The target is the S1 motif domain of polyribonucleotide nucleotidyltransferase from Phocaeicola vulgatus.

Target sequence: GEVYVGKVRSVMPYGVFVEFLPGKDGLLHISEIDWKRLETIEEAGLKEGDEIEVKLLDIDPKTGKFKLSHK

Starting nanobody, numbered sequentially along the chain: QVQLVEYGGGSVQAGGYLRLSCVASGSTSSIEVMGWYRQAPGKERELVASIYSPSSIHYADSVKGRFTISRDNAKNTVYLQMNSLKPEDTAVYYCAAHVYTGGPVEYWGQGTQVTVSS

Co-folded model of the target and the binder:
């Protein structure tokens, strides 16, 4: 549950990948960006290089994948 | 390297239903997101639904309330239940696996045709 200031690295229709620590990128899925439902990723207004606060929800111990939220 | 195979496409009358399935094989533990996309003739491929986890699911507005995406991790399979089908849903439906290895990488199935007659 720790909060980080991350940098958006890729914008995809299903979410954005955010570098929240050096060399550590996680997925901020479109459903995790805002309490209100976003219809499209464009509604989030995020672009590569933007800074965004994210909360680390989970680290998969087998794969090391990082699940992020902005809620 | 992920291989995806779609099943379940076909022709139905408006108001009908279909269930698509997509079986993933290969390096399936690397998959971040599974999704269903569709491409109608003359149109760009569009995201229909994506699933990151049971609590992180998104649908395009045009299908919300009619389509349901679900995932069975034990079988490496993702499903799309399509109810209340409309002629506008006619398209080739593609399963996609989204992997992140220093940048986004996408794997696609061969596509399955869905045709909805009025």

Every structure and binding outcome here is a computed prediction, and nothing has been measured.

## Mutant 1

How does Y100F, in the binder's CDR3, compare with the starting design?

Prediction: It comes out behind. Phenylalanine still rests against target F17 and D25 but lacks the hydroxyl that hydrogen-bonds to D25. That loss may matter here, though contacts with target K65 also rearrange. The starting design remains the current lead.

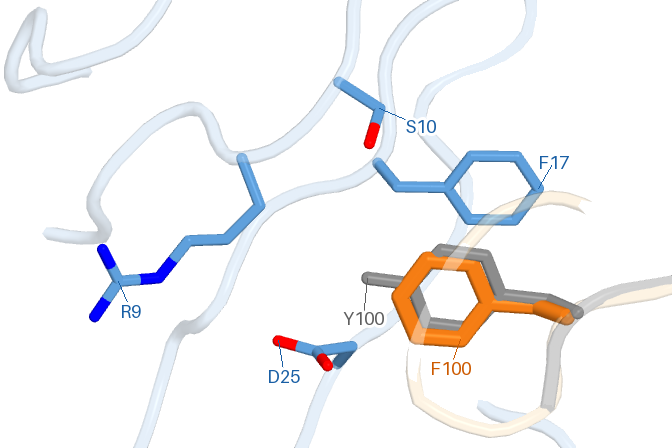
Y100F near target F17 and D25, with the old side chain gray, the new one orange and target residues blue. The close-ups each come from a single predicted structure, whose polar contacts are dashed; the discussion ignores those that don't recur across predictions.

## Mutant 2

What if Y52L in CDR2 joins two CDR3 swaps, giving Y52L/H98Y/Y100F?

Prediction: The mutant falls far behind, with no reliable binding pose. The original side chains meet target L27, H29 and K67 (binder Y52), Y14 (binder H98), and F17 and D25 (binder Y100). With all three altered, no single swap can be blamed.

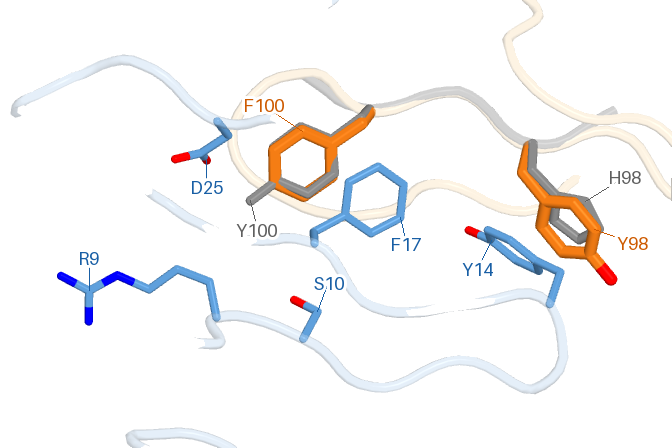
Y100F and H98Y with target Y14, F17 and D25.

## Mutant 3

How does S30T/Y52L/H58Y, spanning CDR1 and CDR2, fare?

Prediction: It comes out ahead and becomes the current lead. Binder L52 keeps target H29 and K67 but gives up L27, which binder V33 now reaches. Binder Y58 retains the contact with target I30 and the hydrogen bond to the E39 backbone, while binder T30 only grazes target K65. The hydrophobic packing may fit better, but the credit is shared.

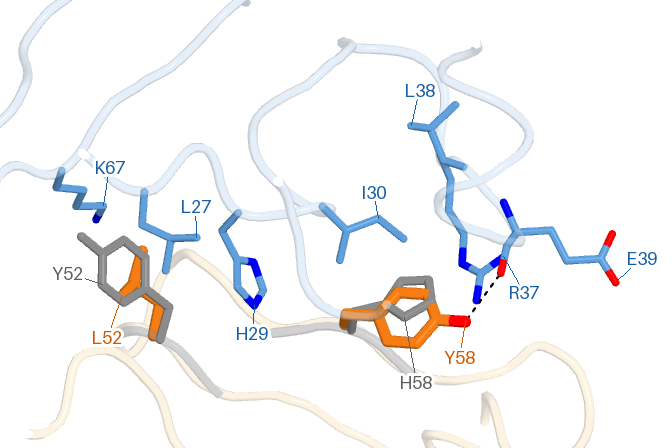
H58Y and Y52L among target L27, H29, I30, E39 and K67.

## Mutant 4

What does S56E/Y58M/P104T, in CDR2 and CDR3, do to the current lead?

Prediction: It lands far behind, and no convincing complex forms. Binder S56 was hydrogen-bonded to target E32, so a glutamate there plausibly repels it. The mutant also removes the binder's Y58 ring from target I30 and its P104 from target S10 and M12.

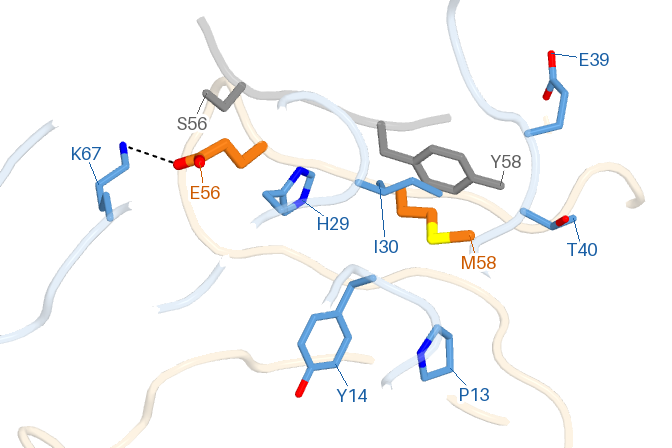
Y58M and S56E near target H29, I30, E39 and K67.

## Mutant 5

What happens with H98E alone, in CDR3?

Prediction: This one swap puts the design far behind and leaves its pose uncertain. Binder H98 lay against target Y14. A likely explanation is that a carboxylate is costly to bury beside that aromatic ring.

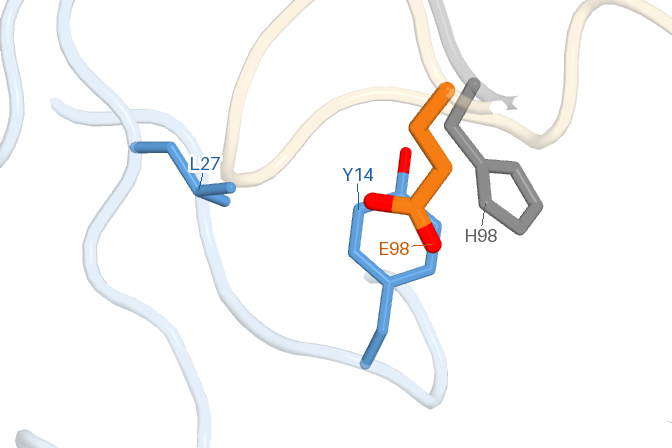
H98E, laid onto the earlier design's pose, with target Y14 and L27.

## Mutant 6

How does shortening a CDR1 side chain with E32D play out?

Prediction: The mutant comes out ahead and takes over as the current lead. Binder D32 still packs against target F17 and K65 and adds a salt bridge to K65, suggesting that the shorter acid places its charge better. Binder Y100 gains a backbone hydrogen bond to that lysine, and binder S29 loses one. Y100 also loses its bond to target D25, so that bond appears dispensable.

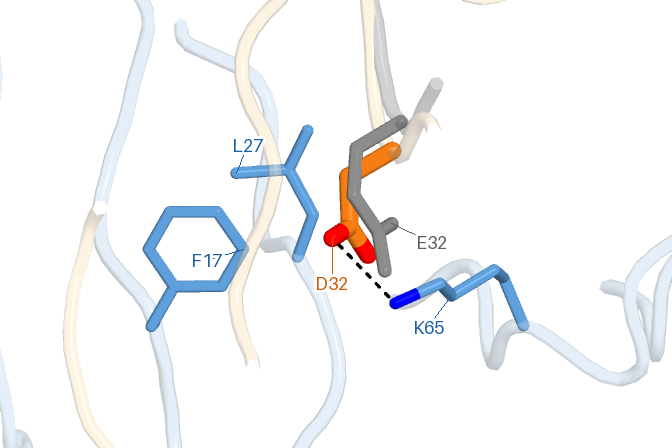
E32D beside target F17, L27 and K65.

## Mutant 7

Where does S56G/P104L/V105T, in CDR2 and CDR3, stand?

Prediction: It finishes far behind. Binder G56 has no hydroxyl to offer target E32, and binder L104 keeps target M12 but loses S10. Binder S50 also loses its hydrogen bond to target H29, while position 105 makes no lasting contact either way. The lost polar contacts may outweigh new packing on target Y14 and L27.

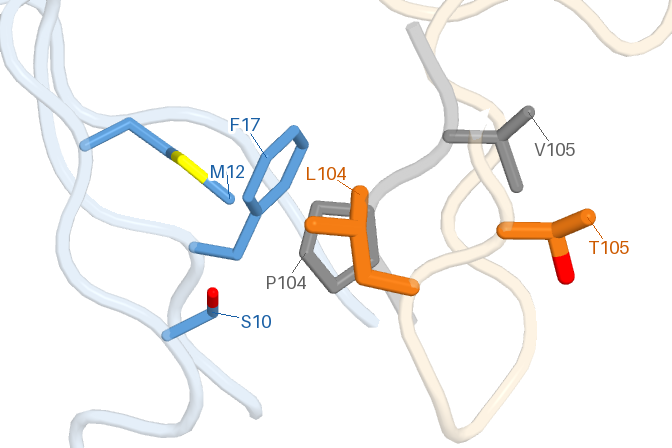
P104L and V105T near target S10, M12 and F17.

## Mutant 8

What follows when D32N replaces the CDR1 acid with an amide?

Prediction: The design drops far behind. Binder N32 still touches target K65 but loses the salt bridge and the contact with target F17. Backbone hydrogen bonds from binder T30 and Y100 to K65 vanish too, despite new bonds to target K67. Since the two side chains are similar in size, the charge probably holds this cluster together.

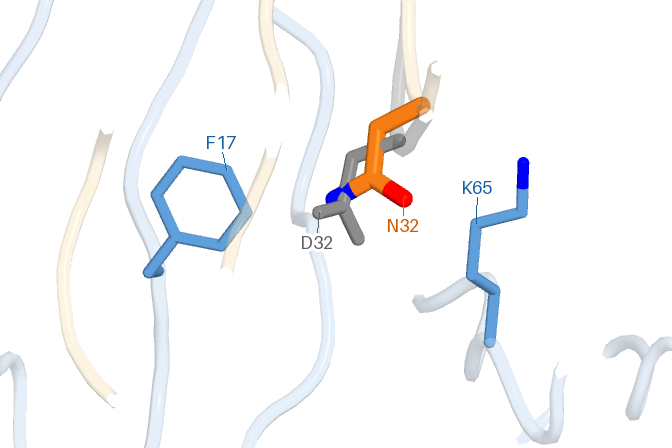
D32N with target F17 and K65.

## Mutant 9

How does S53T/V105T/E106D, in CDR2 and CDR3, compare?

Prediction: It moves ahead and is the new current lead. Binder T53 packs against target K67, which serine only brushed, perhaps thanks to the added methyl group. Binder T105 has no steady partner, and binder D106 just skims target M12 and Y14. Position 53 shows the clearest change but is not tested alone.

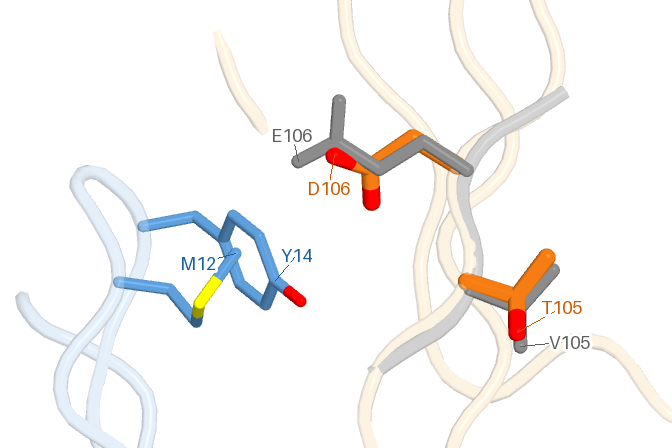
E106D and V105T near target M12 and Y14.

## Mutant 10

What is the effect of Y59F in CDR2?

Prediction: The two designs come out about level, and the current lead stays. Binder position 59 hydrogen-bonds to target R37 through its backbone, which plausibly explains why the hydroxyl is not missed.

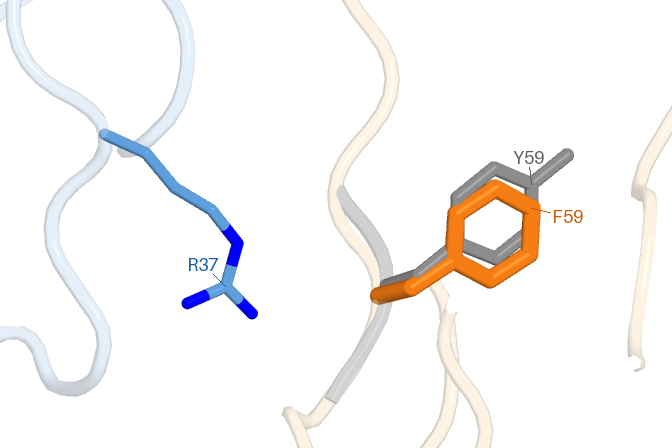
Y59F beside target R37.

## Mutant 11

How does S29N/I57T/H98G, with a swap in each CDR, perform?

Prediction: This mutant comes out ahead and is carried forward. Binder N29 remains at the fringe of target K62, T63 and K65, and binder T57 at the fringe of H29 and S31. Binder G98 largely lets go of target Y14, so a ring at 98 seems unnecessary. Framework N73 gains a backbone hydrogen bond to target K62, but the contacts do not reveal which swap helps.

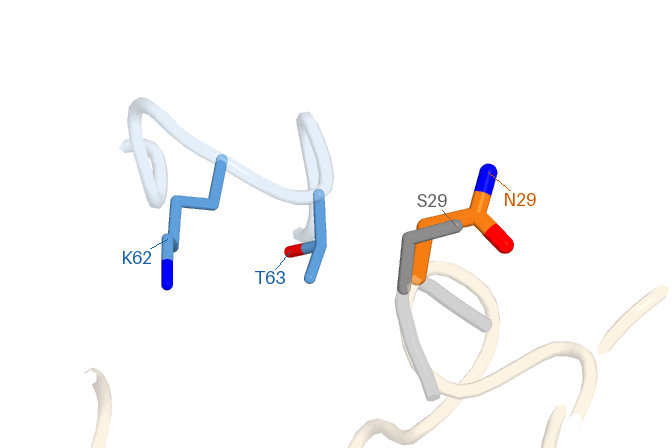
S29N near target K62 and T63.

## Mutant 12

What does T30Q do in CDR1?

Prediction: It runs roughly even with the current lead, which is kept. Both residues hydrogen-bond to target K65 through their backbone, so the side chain probably matters little.

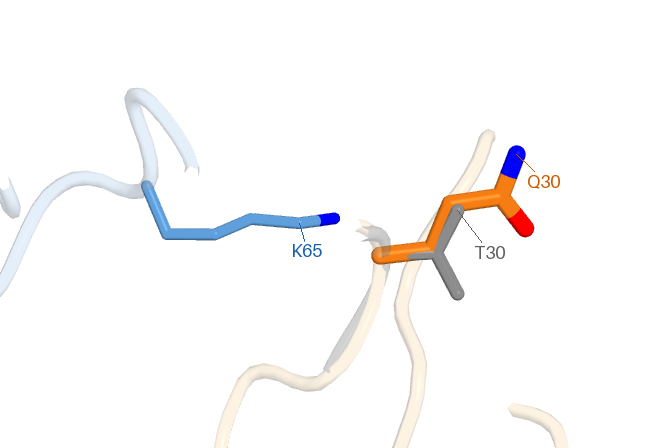
T30Q beside target K65.

## Mutant 13

What about T30S/S50D/T57Y, across CDR1 and CDR2?

Prediction: It comes out behind. Binder S30 keeps the backbone bond to target K65, binder D50 still hydrogen-bonds to target H29, and binder Y57 stays peripheral. Framework L47 and K64 lose contact with target P13 and R37, respectively. Burying a charge at 50 may be costly, though the contacts do not settle it.

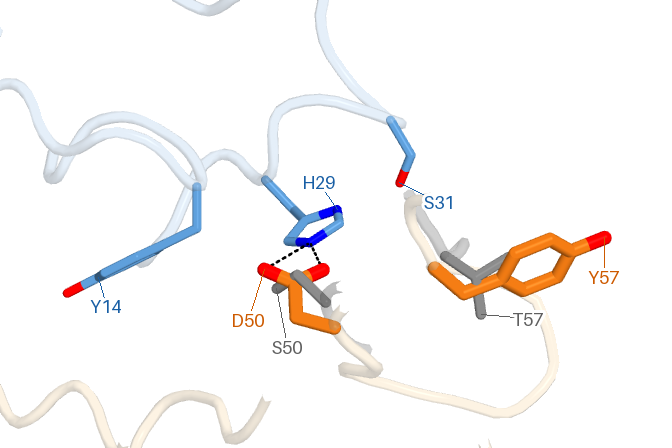
S50D and T57Y with target Y14, H29 and S31.

## Mutant 14

How does N29S/T57I/Y100M, two reversions plus a CDR3 swap, fare?

Prediction: It trails far behind. Binder M100 still meets target F17 and D25 but loses the backbone bond to K65, although binder T101 gains a bond there. Binder N73, P104 and K64 lose their contacts with target K62, M12 and R37, respectively. Flexible methionine may brace the loop less well than a ring, but the marginal positions 29 and 57 could contribute.

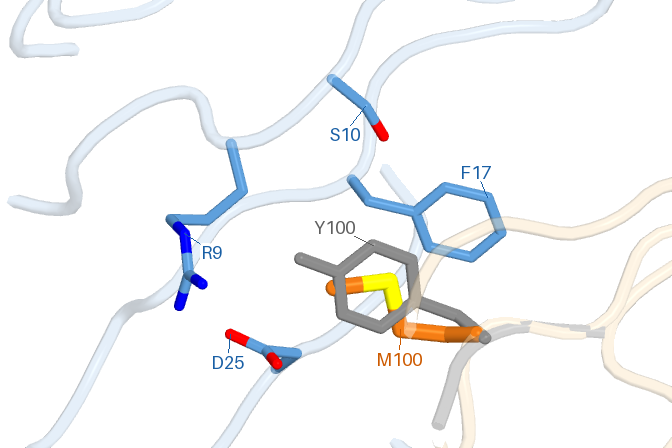
Y100M near target S10, F17 and D25.

## Mutant 15

Where does T30E/S56N/Y59E, in CDR1 and CDR2, end up?

Prediction: Behind the current lead. Binder E30 and E59 keep their backbone bonds to target K65 and R37, and binder N56 still hydrogen-bonds to target E32. Binder Y58 gains contact with R37, while binder N73 loses its bond to target K62. These small changes do not clearly explain the decline.

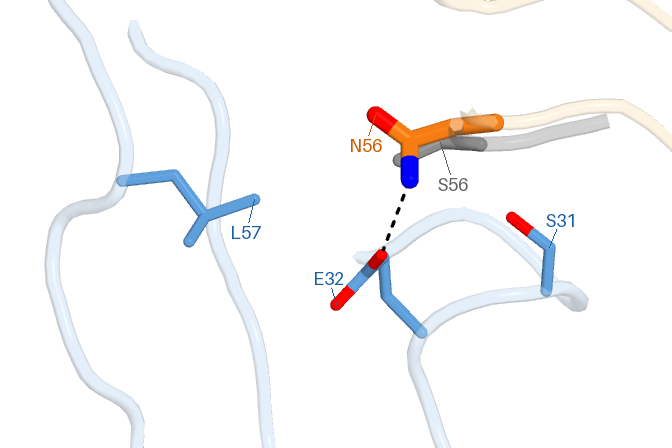
S56N with target S31, E32 and L57.

## Mutant 16

What comes of three CDR2 swaps, S50K/Y58S/Y59L?

Prediction: The mutant comes out far behind, without a dependable pose. A long, charged lysine may not fit where binder S50 bonded to target H29, and serine at 58 cannot cover target I30 and E39 as tyrosine did. Position 59, which bonded to target R37 through its backbone, is a less obvious suspect.

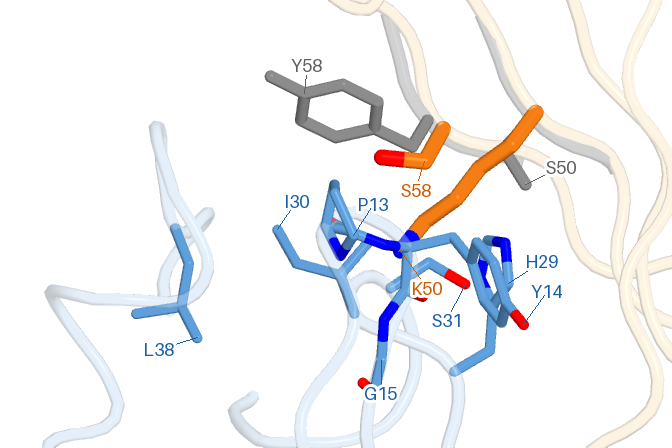
Y58S and S50K, laid onto the earlier design's pose, near target Y14, H29 and I30.

## Mutant 17

How does N29S/Y100M/D106E, in CDR1 and CDR3, compare?

Prediction: It ends far behind. Binder E106 packs on target M12 and Y14, but binder M100 again lacks the backbone bond to target K65, and binder N73, P104 and K64 lose the same contacts as in mutant 14. The shared N29S/Y100M pair is the likely cause, though its two swaps cannot be separated.

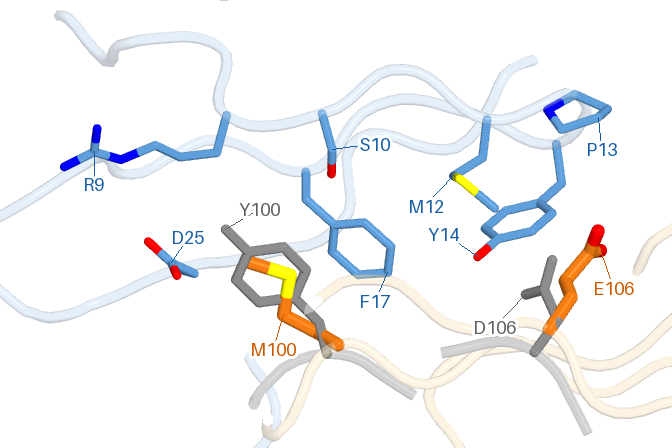
Y100M and D106E with target M12, Y14, F17 and D25.

## What the predictions favor

The best design is mutant 11, which comes out far ahead of the start in the prediction and has a confidently modelled interface. It carries S29N/S30T/E32D/Y52L/S53T/I57T/H58Y/H98G/V105T/E106D.

Final sequence: QVQLVEYGGGSVQAGGYLRLSCVASGSTNTIDVMGWYRQAPGKERELVASILTPSSTYYADSVKGRFTISRDNAKNTVYLQMNSLKPEDTAVYYCAAGVYTGGPTDYWGQGTQVTVSS

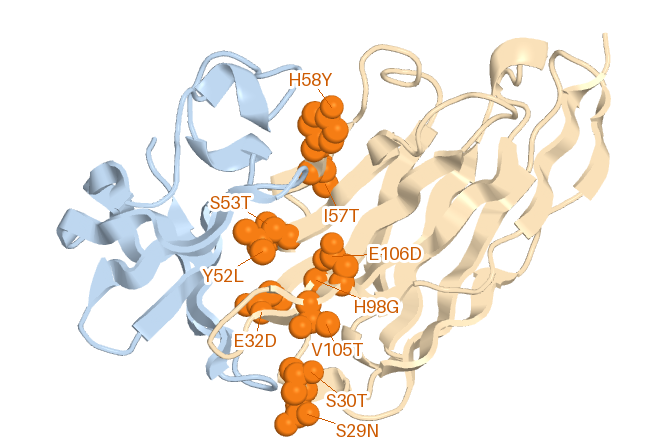
The final complex, with the target pale blue, the binder pale orange and side chains that differ from the start as orange spheres.

The predictions most clearly favor a short acid at binder position 32, paired with target K65, and tyrosine at binder 100, against target F17 and D25. The binder's V33, L47 and P104 supply nonpolar cover for the target's M12, P13, Y14 and L27.

In CDR2, with evidence from combined swaps only, they favor small hydroxyl side chains at 50 and 56, facing target H29 and E32. They also favor leucine at 52 and threonine at 53 against target K67, and tyrosine at 58 over target I30 and E39. Framework D61 forms a salt bridge with target R37. Binder positions 30 and 59 bond through their backbones and tolerate glutamine and phenylalanine, respectively.

The swaps to avoid are those that neutralize binder 32, put glutamate at 98 or remove the hydroxyl at 100. Less certainly, the predictions also disfavor methionine at 100, charges at 50 or 56, and loss of the ring at 58 or the proline at 104.